Review of a minibinder against a Burkholderiales N-acetyltransferase

The starting design is a helical minibinder of 66 residues, and modelling finds no dependable way to seat it on its target, an N-acetyltransferase from Burkholderiales. Every structure and binding outcome here is computed, and nothing has been measured.

Target sequence: MLIADTSRLRLRWFTADNAAFILGLLNDPDWIRHIGNRHVHTEDDARCWLQQRLMANYWKQGIGFWAVERLEDGALMGMCGLIHRDGLPDPDVGYAFMPAFRCQGYAREAVRAALAHGRRLGIRRILAIVSPDNQASRQLLLDVGLSERGMTRLPGGDEDLVLFSDEATMPAA

Starting binder sequence: MRREEYLSLFRYLMENDPELLEALMAMSDEEFDEFLRAYFRHRFRNGDGGNPNIRDFYDRWMAQRR

Each mutant is made from the working design, meaning the best so far, and is compared with it.

1. The first substitution is tyrosine 12 to tryptophan, in the binder's first helix. With the starting design unplaced, Tyr12 has no known partner. My read on the prediction is a probable loss in affinity. The mutant has no reliable placement either, so contacts cannot explain why the larger ring fares worse. Tyr12 stays.

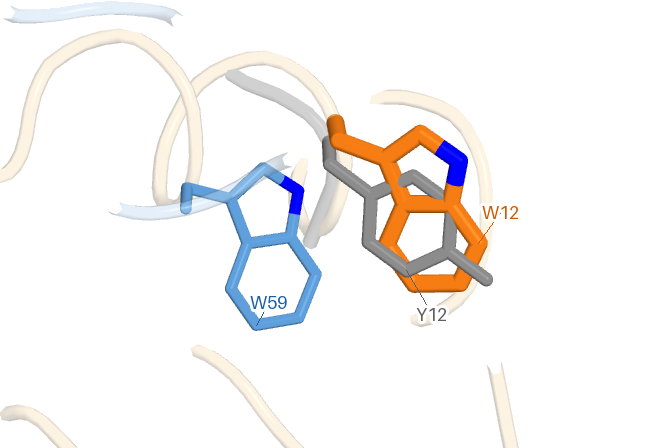
Tyrosine 12 to tryptophan with target Trp59, showing the old side chain in gray, the new one in orange and target residues in blue. The close-ups each come from a single predicted structure, whose polar contacts are dashed; the text follows the consensus of the predictions, so the two can differ.

2. Phenylalanine 44 to histidine changes a residue in the binder's third helix that likewise has no assignable contacts. The predicted affinity of this mutant comes out behind the working design. Histidine is smaller and more polar than phenylalanine, but neither design settles on the target, so there is no interface to interpret. Phe44 stays.

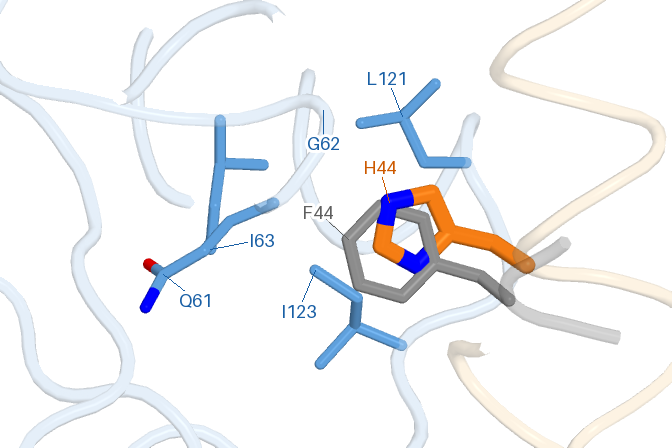
Phenylalanine 44 to histidine, with target Gln61, Gly62, Ile63, Leu121 and Ile123.

3. Isoleucine 54 to tryptophan falls in the binder's fourth helix, where Ile54 has no established partner. The modelled effect on binding is an improvement. The binder now takes a definite position, in which Trp54 only grazes target Trp59. So faint a contact hardly explains the gain; the large ring may instead help organize the binder's own helices. This mutant becomes the working design.

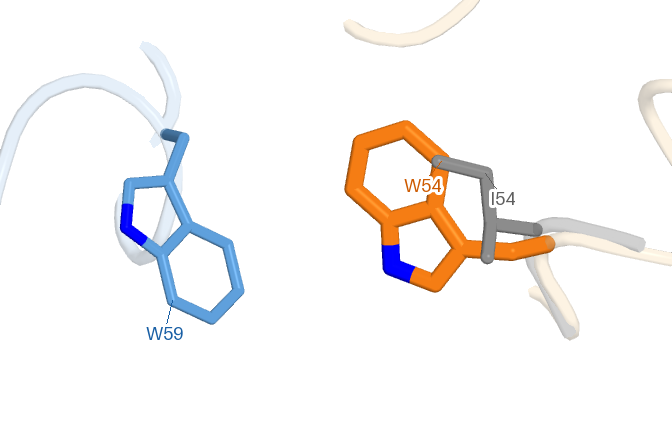
Isoleucine 54 to tryptophan, with target Trp59.

4. Phenylalanine 44 to histidine is now tried alongside Trp54. In this working design, binder Phe44 rests against target Gly62, Ile63, Leu121 and Ile123. The mutant shows a predicted loss in affinity, and its placement becomes uncertain. That patch is largely aliphatic, so it probably suits a nonpolar ring better than an imidazole whose nitrogens need hydrogen-bond partners. Phe44 is retained.

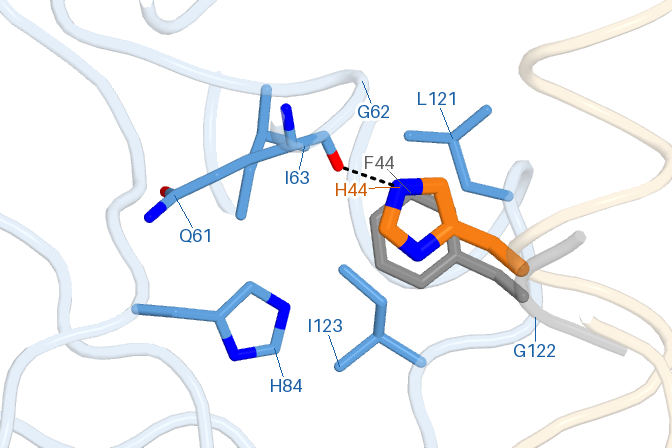
Phenylalanine 44 to histidine, with target Gln61, Gly62, Ile63, His84, Leu121, Gly122 and Ile123.

5. This mutant combines tyrosine 12 to methionine with phenylalanine 44 to histidine. Binder Tyr12 lies against target Trp59, while Phe44 covers the patch around target Ile63 and Leu121. I read the computed result as a probable drop in affinity. No trustworthy binding position remains. Methionine gives up an aromatic contact, but His44 alone already does harm on this background, so the part played by Met12 is unknown. Neither substitution is kept.

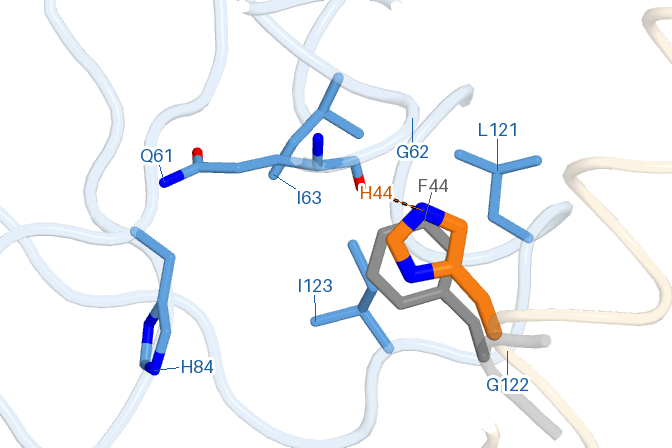
The phenylalanine 44 to histidine substitution of the pair, with target Gln61, Gly62, Ile63, His84, Leu121, Gly122 and Ile123.

6. Aspartate 33 to glutamate lengthens a side chain in the binder's third helix that touches target Met1. Set against the working design, predicted affinity comes out ahead. Glu33 touches the same methionine, so the contacts offer no clear explanation. Glutamate keeps the charge and generally favors a helix more than aspartate does, which may steady this segment. The working design now carries Glu33 and Trp54.

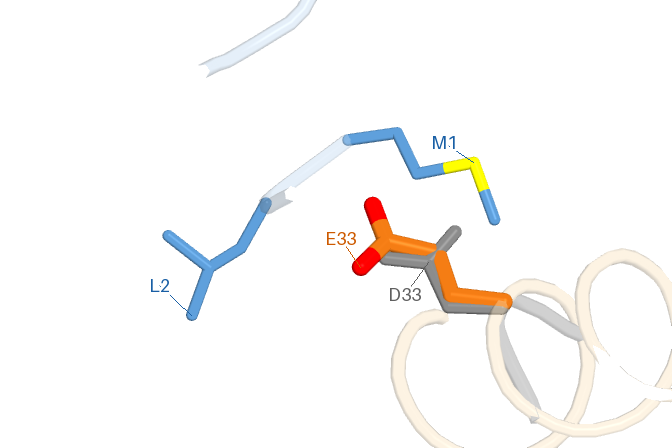
Aspartate 33 to glutamate, with target Met1 and Leu2.

7. Glutamate 5 to alanine is paired with arginine 37 to lysine. Glu5, in the binder's first helix, hydrogen-bonds to the backbone of target Met1 and leans on target Trp13 and Thr15. Arg37, in the third helix, contacts Met1 and hydrogen-bonds to the backbone of target Leu2. The expected effect on binding is a reduction. Ala5 merely brushes target Trp13, Thr15 and Met55, while Lys37 keeps the Met1 contact without the bond to Leu2. Losing these backbone hydrogen bonds probably loosens the hold on the start of the target chain, though the cost cannot be assigned to either substitution. Both are dropped.

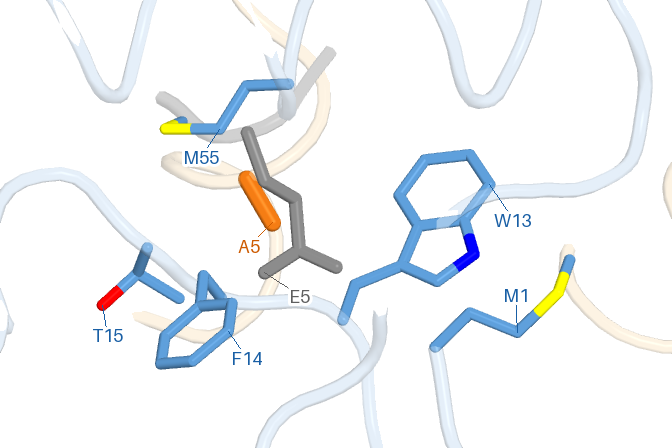
The glutamate 5 to alanine substitution of the pair, with target Met1, Trp13, Phe14, Thr15 and Met55.

8. Leucine 36 to isoleucine rearranges a side chain in the binder's third helix that sits against target Met1. The prediction for this mutant is a large loss in affinity, and the model can no longer place the binder reliably. The two residues are equally large and both hydrophobic, so shape is the likely issue: isoleucine branches next to the backbone and may fit poorly against Met1 or within the helix. Leu36 stays.

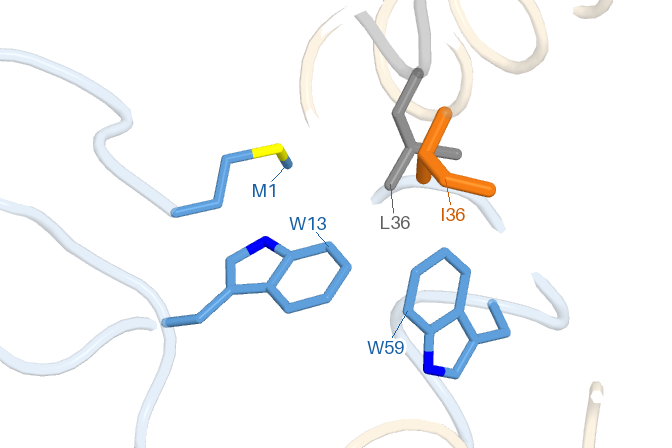
Leucine 36 to isoleucine, with target Met1, Trp13 and Trp59.

9. Tyrosine 6 to leucine replaces a ring in the binder's first helix that rests on target Trp13. My read on the modelling is that affinity probably falls a long way. The mutant has no settled orientation on the target. Leucine is nonpolar but shorter and lacks a flat face, which suggests that the contact with Trp13 depends on aromatic shape or reach. Tyr6 is retained.

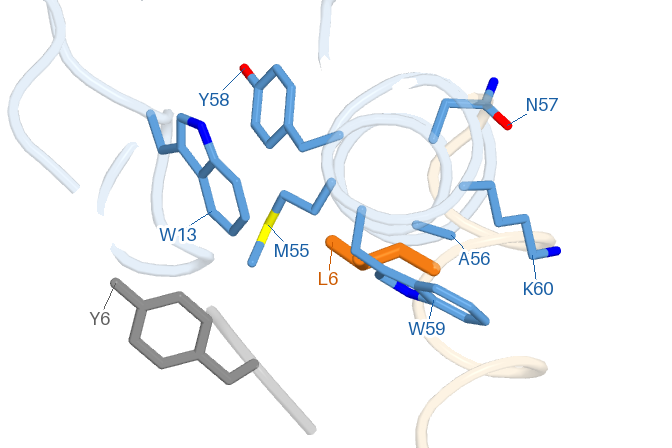
Tyrosine 6 to leucine, with the mutant laid onto the earlier design's pose beside target Trp13, Met55, Ala56, Asn57, Tyr58, Trp59 and Lys60.

10. Phenylalanine 40 to tyrosine adds a hydroxyl to a ring in the binder's third helix that nestles among target Met1, Trp13, Trp59 and Gly62. Computed affinity comes out far behind the working design, and the binder's position is again unresolved. In such close, mostly nonpolar surroundings, the hydroxyl probably either lacks room or gives up water without finding a hydrogen-bond partner. Phe40 stays.

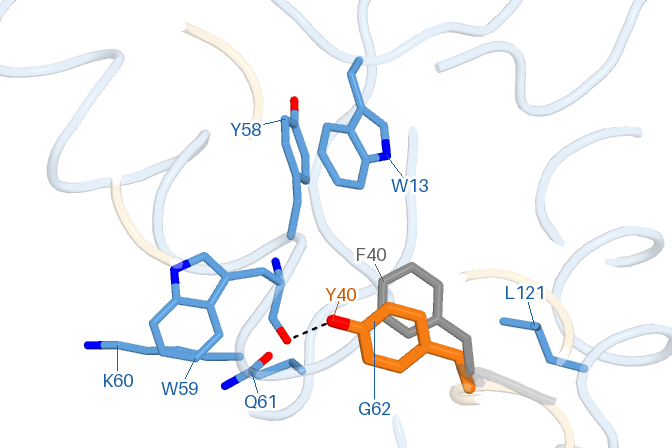
Phenylalanine 40 to tyrosine, with target Trp13, Tyr58, Trp59, Lys60, Gln61, Gly62 and Leu121.

11. Tyrosine 12 to glutamate puts an acid where the binder's ring meets target Trp59. The predicted effect on binding is a large reduction, with no dependable complex left to inspect. A carboxylate is probably a poor substitute for a ring against the indole. Tryptophan also fared worse here, although on the unplaced starting design, so the preference may be for tyrosine's particular size and shape. Tyr12 is kept.

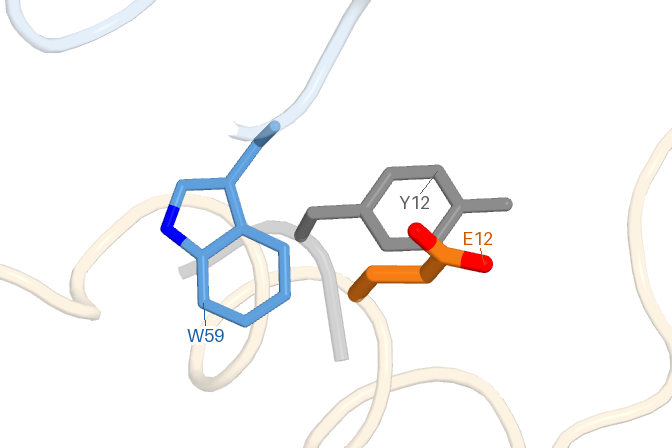
Tyrosine 12 to glutamate, with target Trp59.

12. Glutamate 5 to arginine reverses the charge of the binder residue that hydrogen-bonds to the backbone of target Met1 and contacts target Trp13 and Thr15. This mutant shows a large predicted loss in affinity and cannot be positioned with confidence. Arginine is bulkier, and its side chain donates hydrogen bonds where glutamate accepts them. Together with the earlier alanine pair, this suggests that an acceptor of glutamate's reach suits the site. Glu5 stays.

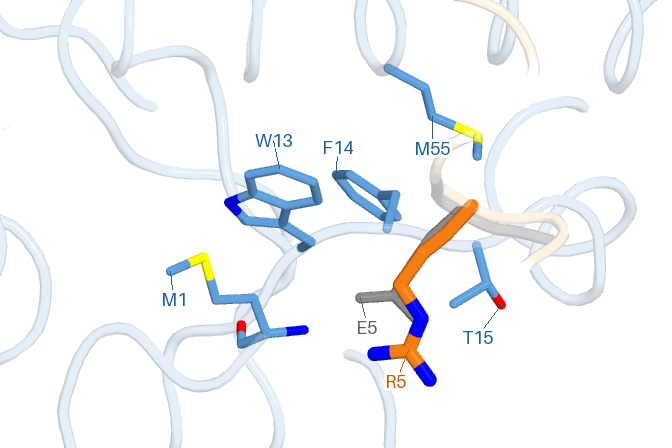
Glutamate 5 to arginine, with target Met1, Trp13, Phe14, Thr15 and Met55.

13. Serine 8 to proline comes with arginine 43 to lysine. Ser8, in the binder's first helix, hydrogen-bonds to target Trp59. Arg43, in the third helix, hydrogen-bonds to the backbone of target Lys60 and lies along target Gln61. I read the prediction as a probable large gain in affinity. Pro8 now sits against target Ala56, and Lys43 keeps the Gln61 contact. Both old hydrogen bonds disappear, but Asn51, in a binder loop, forms one to the Lys60 backbone. Proline may offer a compact nonpolar fit to the target helix, and the shorter lysine may make room for Asn51, but their contributions cannot be separated. Both join the working design.

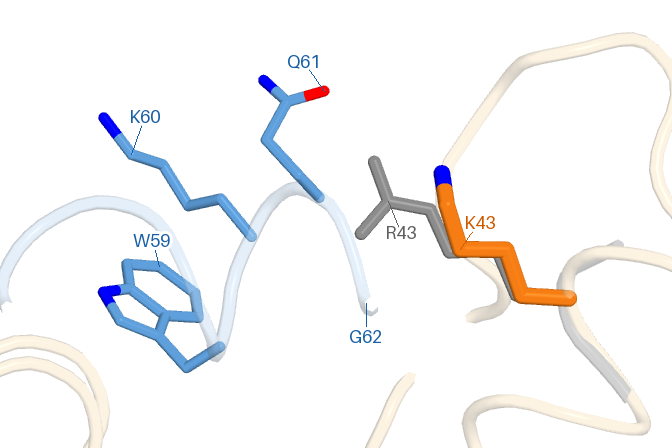
The arginine 43 to lysine substitution of the pair, with target Trp59, Lys60, Gln61 and Gly62.

14. Arginine 3 to serine shortens a binder loop residue that has only glancing contact with target Met1. Predicted affinity comes out about even with the working design. Ser3 makes no lasting contact with the target, which suggests that the arginine contributes little at this edge of the interface. With nothing gained, Arg3 remains.

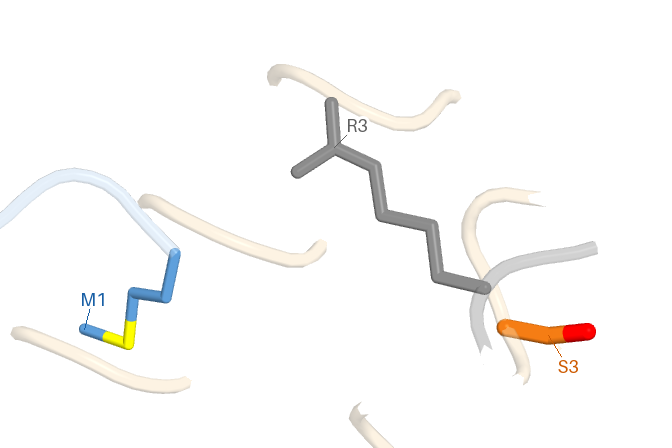
Arginine 3 to serine, with target Met1.

15. Phenylalanine 44 to histidine is tried on the design carrying Pro8 and Lys43, where Phe44 still covers target Gly62, Ile63, Leu121 and Ile123. The modelled effect on binding is a large reduction. This time the binder stays seated: His44 contacts Ile63, Leu121 and Ile123 and hydrogen-bonds to the backbone of target Gln61. Elsewhere, binder Pro8 moves from target Ala56 to Trp59, Tyr6 loses target Met1, and Leu36 loses target Trp13. The new hydrogen bond apparently does not repay a poorer hydrophobic fit and the disturbance across the interface. Phe44 stays.

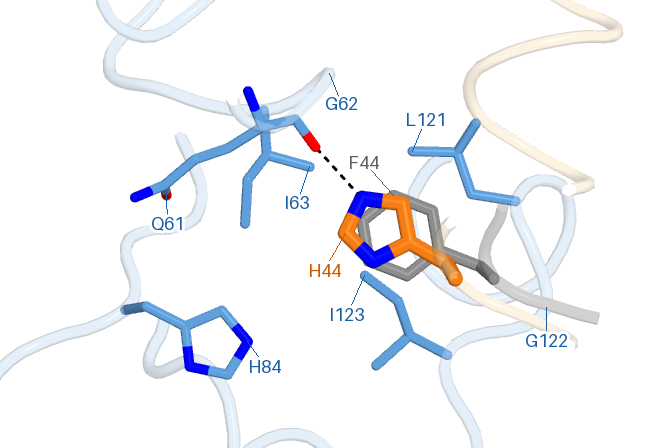
Phenylalanine 44 to histidine, with target Gln61, Gly62, Ile63, His84, Leu121, Gly122 and Ile123.

16. Phenylalanine 44 to threonine offers the same target patch, Gly62, Ile63, Leu121 and Ile123, a small branched side chain. The mutant has a large predicted loss in affinity and no reliable placement. Threonine is probably too short and too polar to cover this surface. As with histidine, the result points to a need for a large nonpolar side chain, and Phe44 is retained.

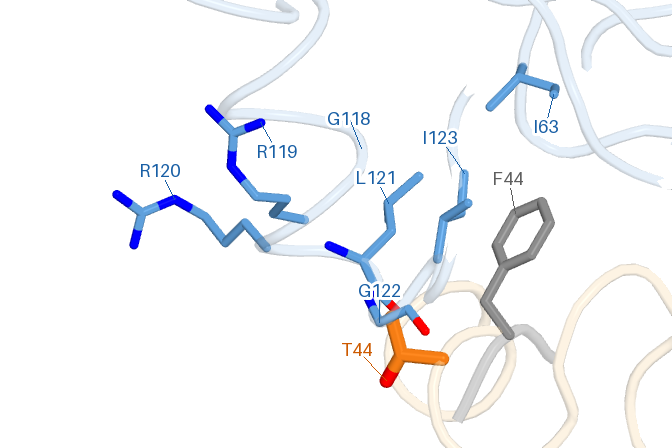
Phenylalanine 44 to threonine, with the mutant laid onto the earlier design's pose beside target Ile63, Gly118, Arg119, Arg120, Leu121, Gly122 and Ile123.

The best design overall is mutant 13, which differs from the start by Pro8, Glu33, Lys43 and Trp54. It is predicted to bind far better than the starting design, and its interface is modelled with confidence.

Final binder sequence: MRREEYLPLFRYLMENDPELLEALMAMSDEEFEEFLRAYFRHKFRNGDGGNPNWRDFYDRWMAQRR

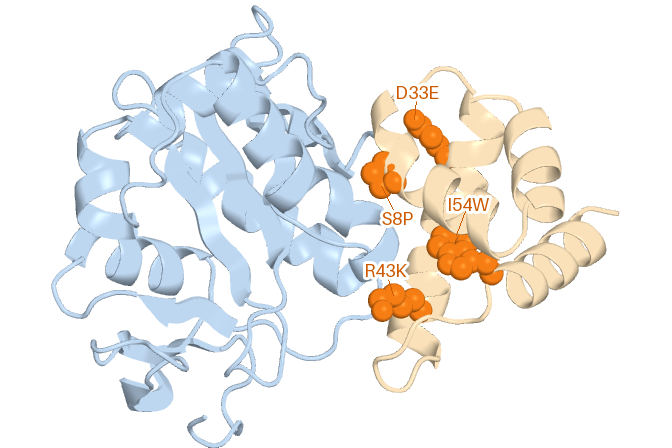
The whole final complex, with the target in pale blue, the binder in pale orange and the side chains that differ from the start as orange spheres.

The predictions favor a binder whose first and third helices cover the target's nonpolar surface with closely fitted side chains. On the binder, that means phenylalanine at 40 among target Met1, Trp13, Trp59 and Gly62, and phenylalanine at 44 on target Ile63, Leu121 and Ile123. Tyrosine at 6 and leucine at 36 meet target Met1 and Trp13, while tyrosine at 12 and the untested leucine at 9 meet target Trp59.

Around this core, the favored polar contacts go to the target's backbone: binder Glu5 to Met1, Asn51 to Lys60 and Arg45 to Arg120, though only Glu5 was varied. Pro8 and Lys43 are supported as a pair. Glu33 and Trp54 are worth keeping even though neither is a clear contact in the final model, so their benefit may be indirect. Position 3 appears tolerant, and binder Glu4 lies near target Asp17, a possible repulsion that remains untested.

The predictions argue against polar or small residues at binder position 44, an added hydroxyl at 40, branching next to the backbone at 36, leucine at 6, an acid at 12 and charge reversal at 5. On this surface, even substitutions that look conservative can carry a large predicted cost.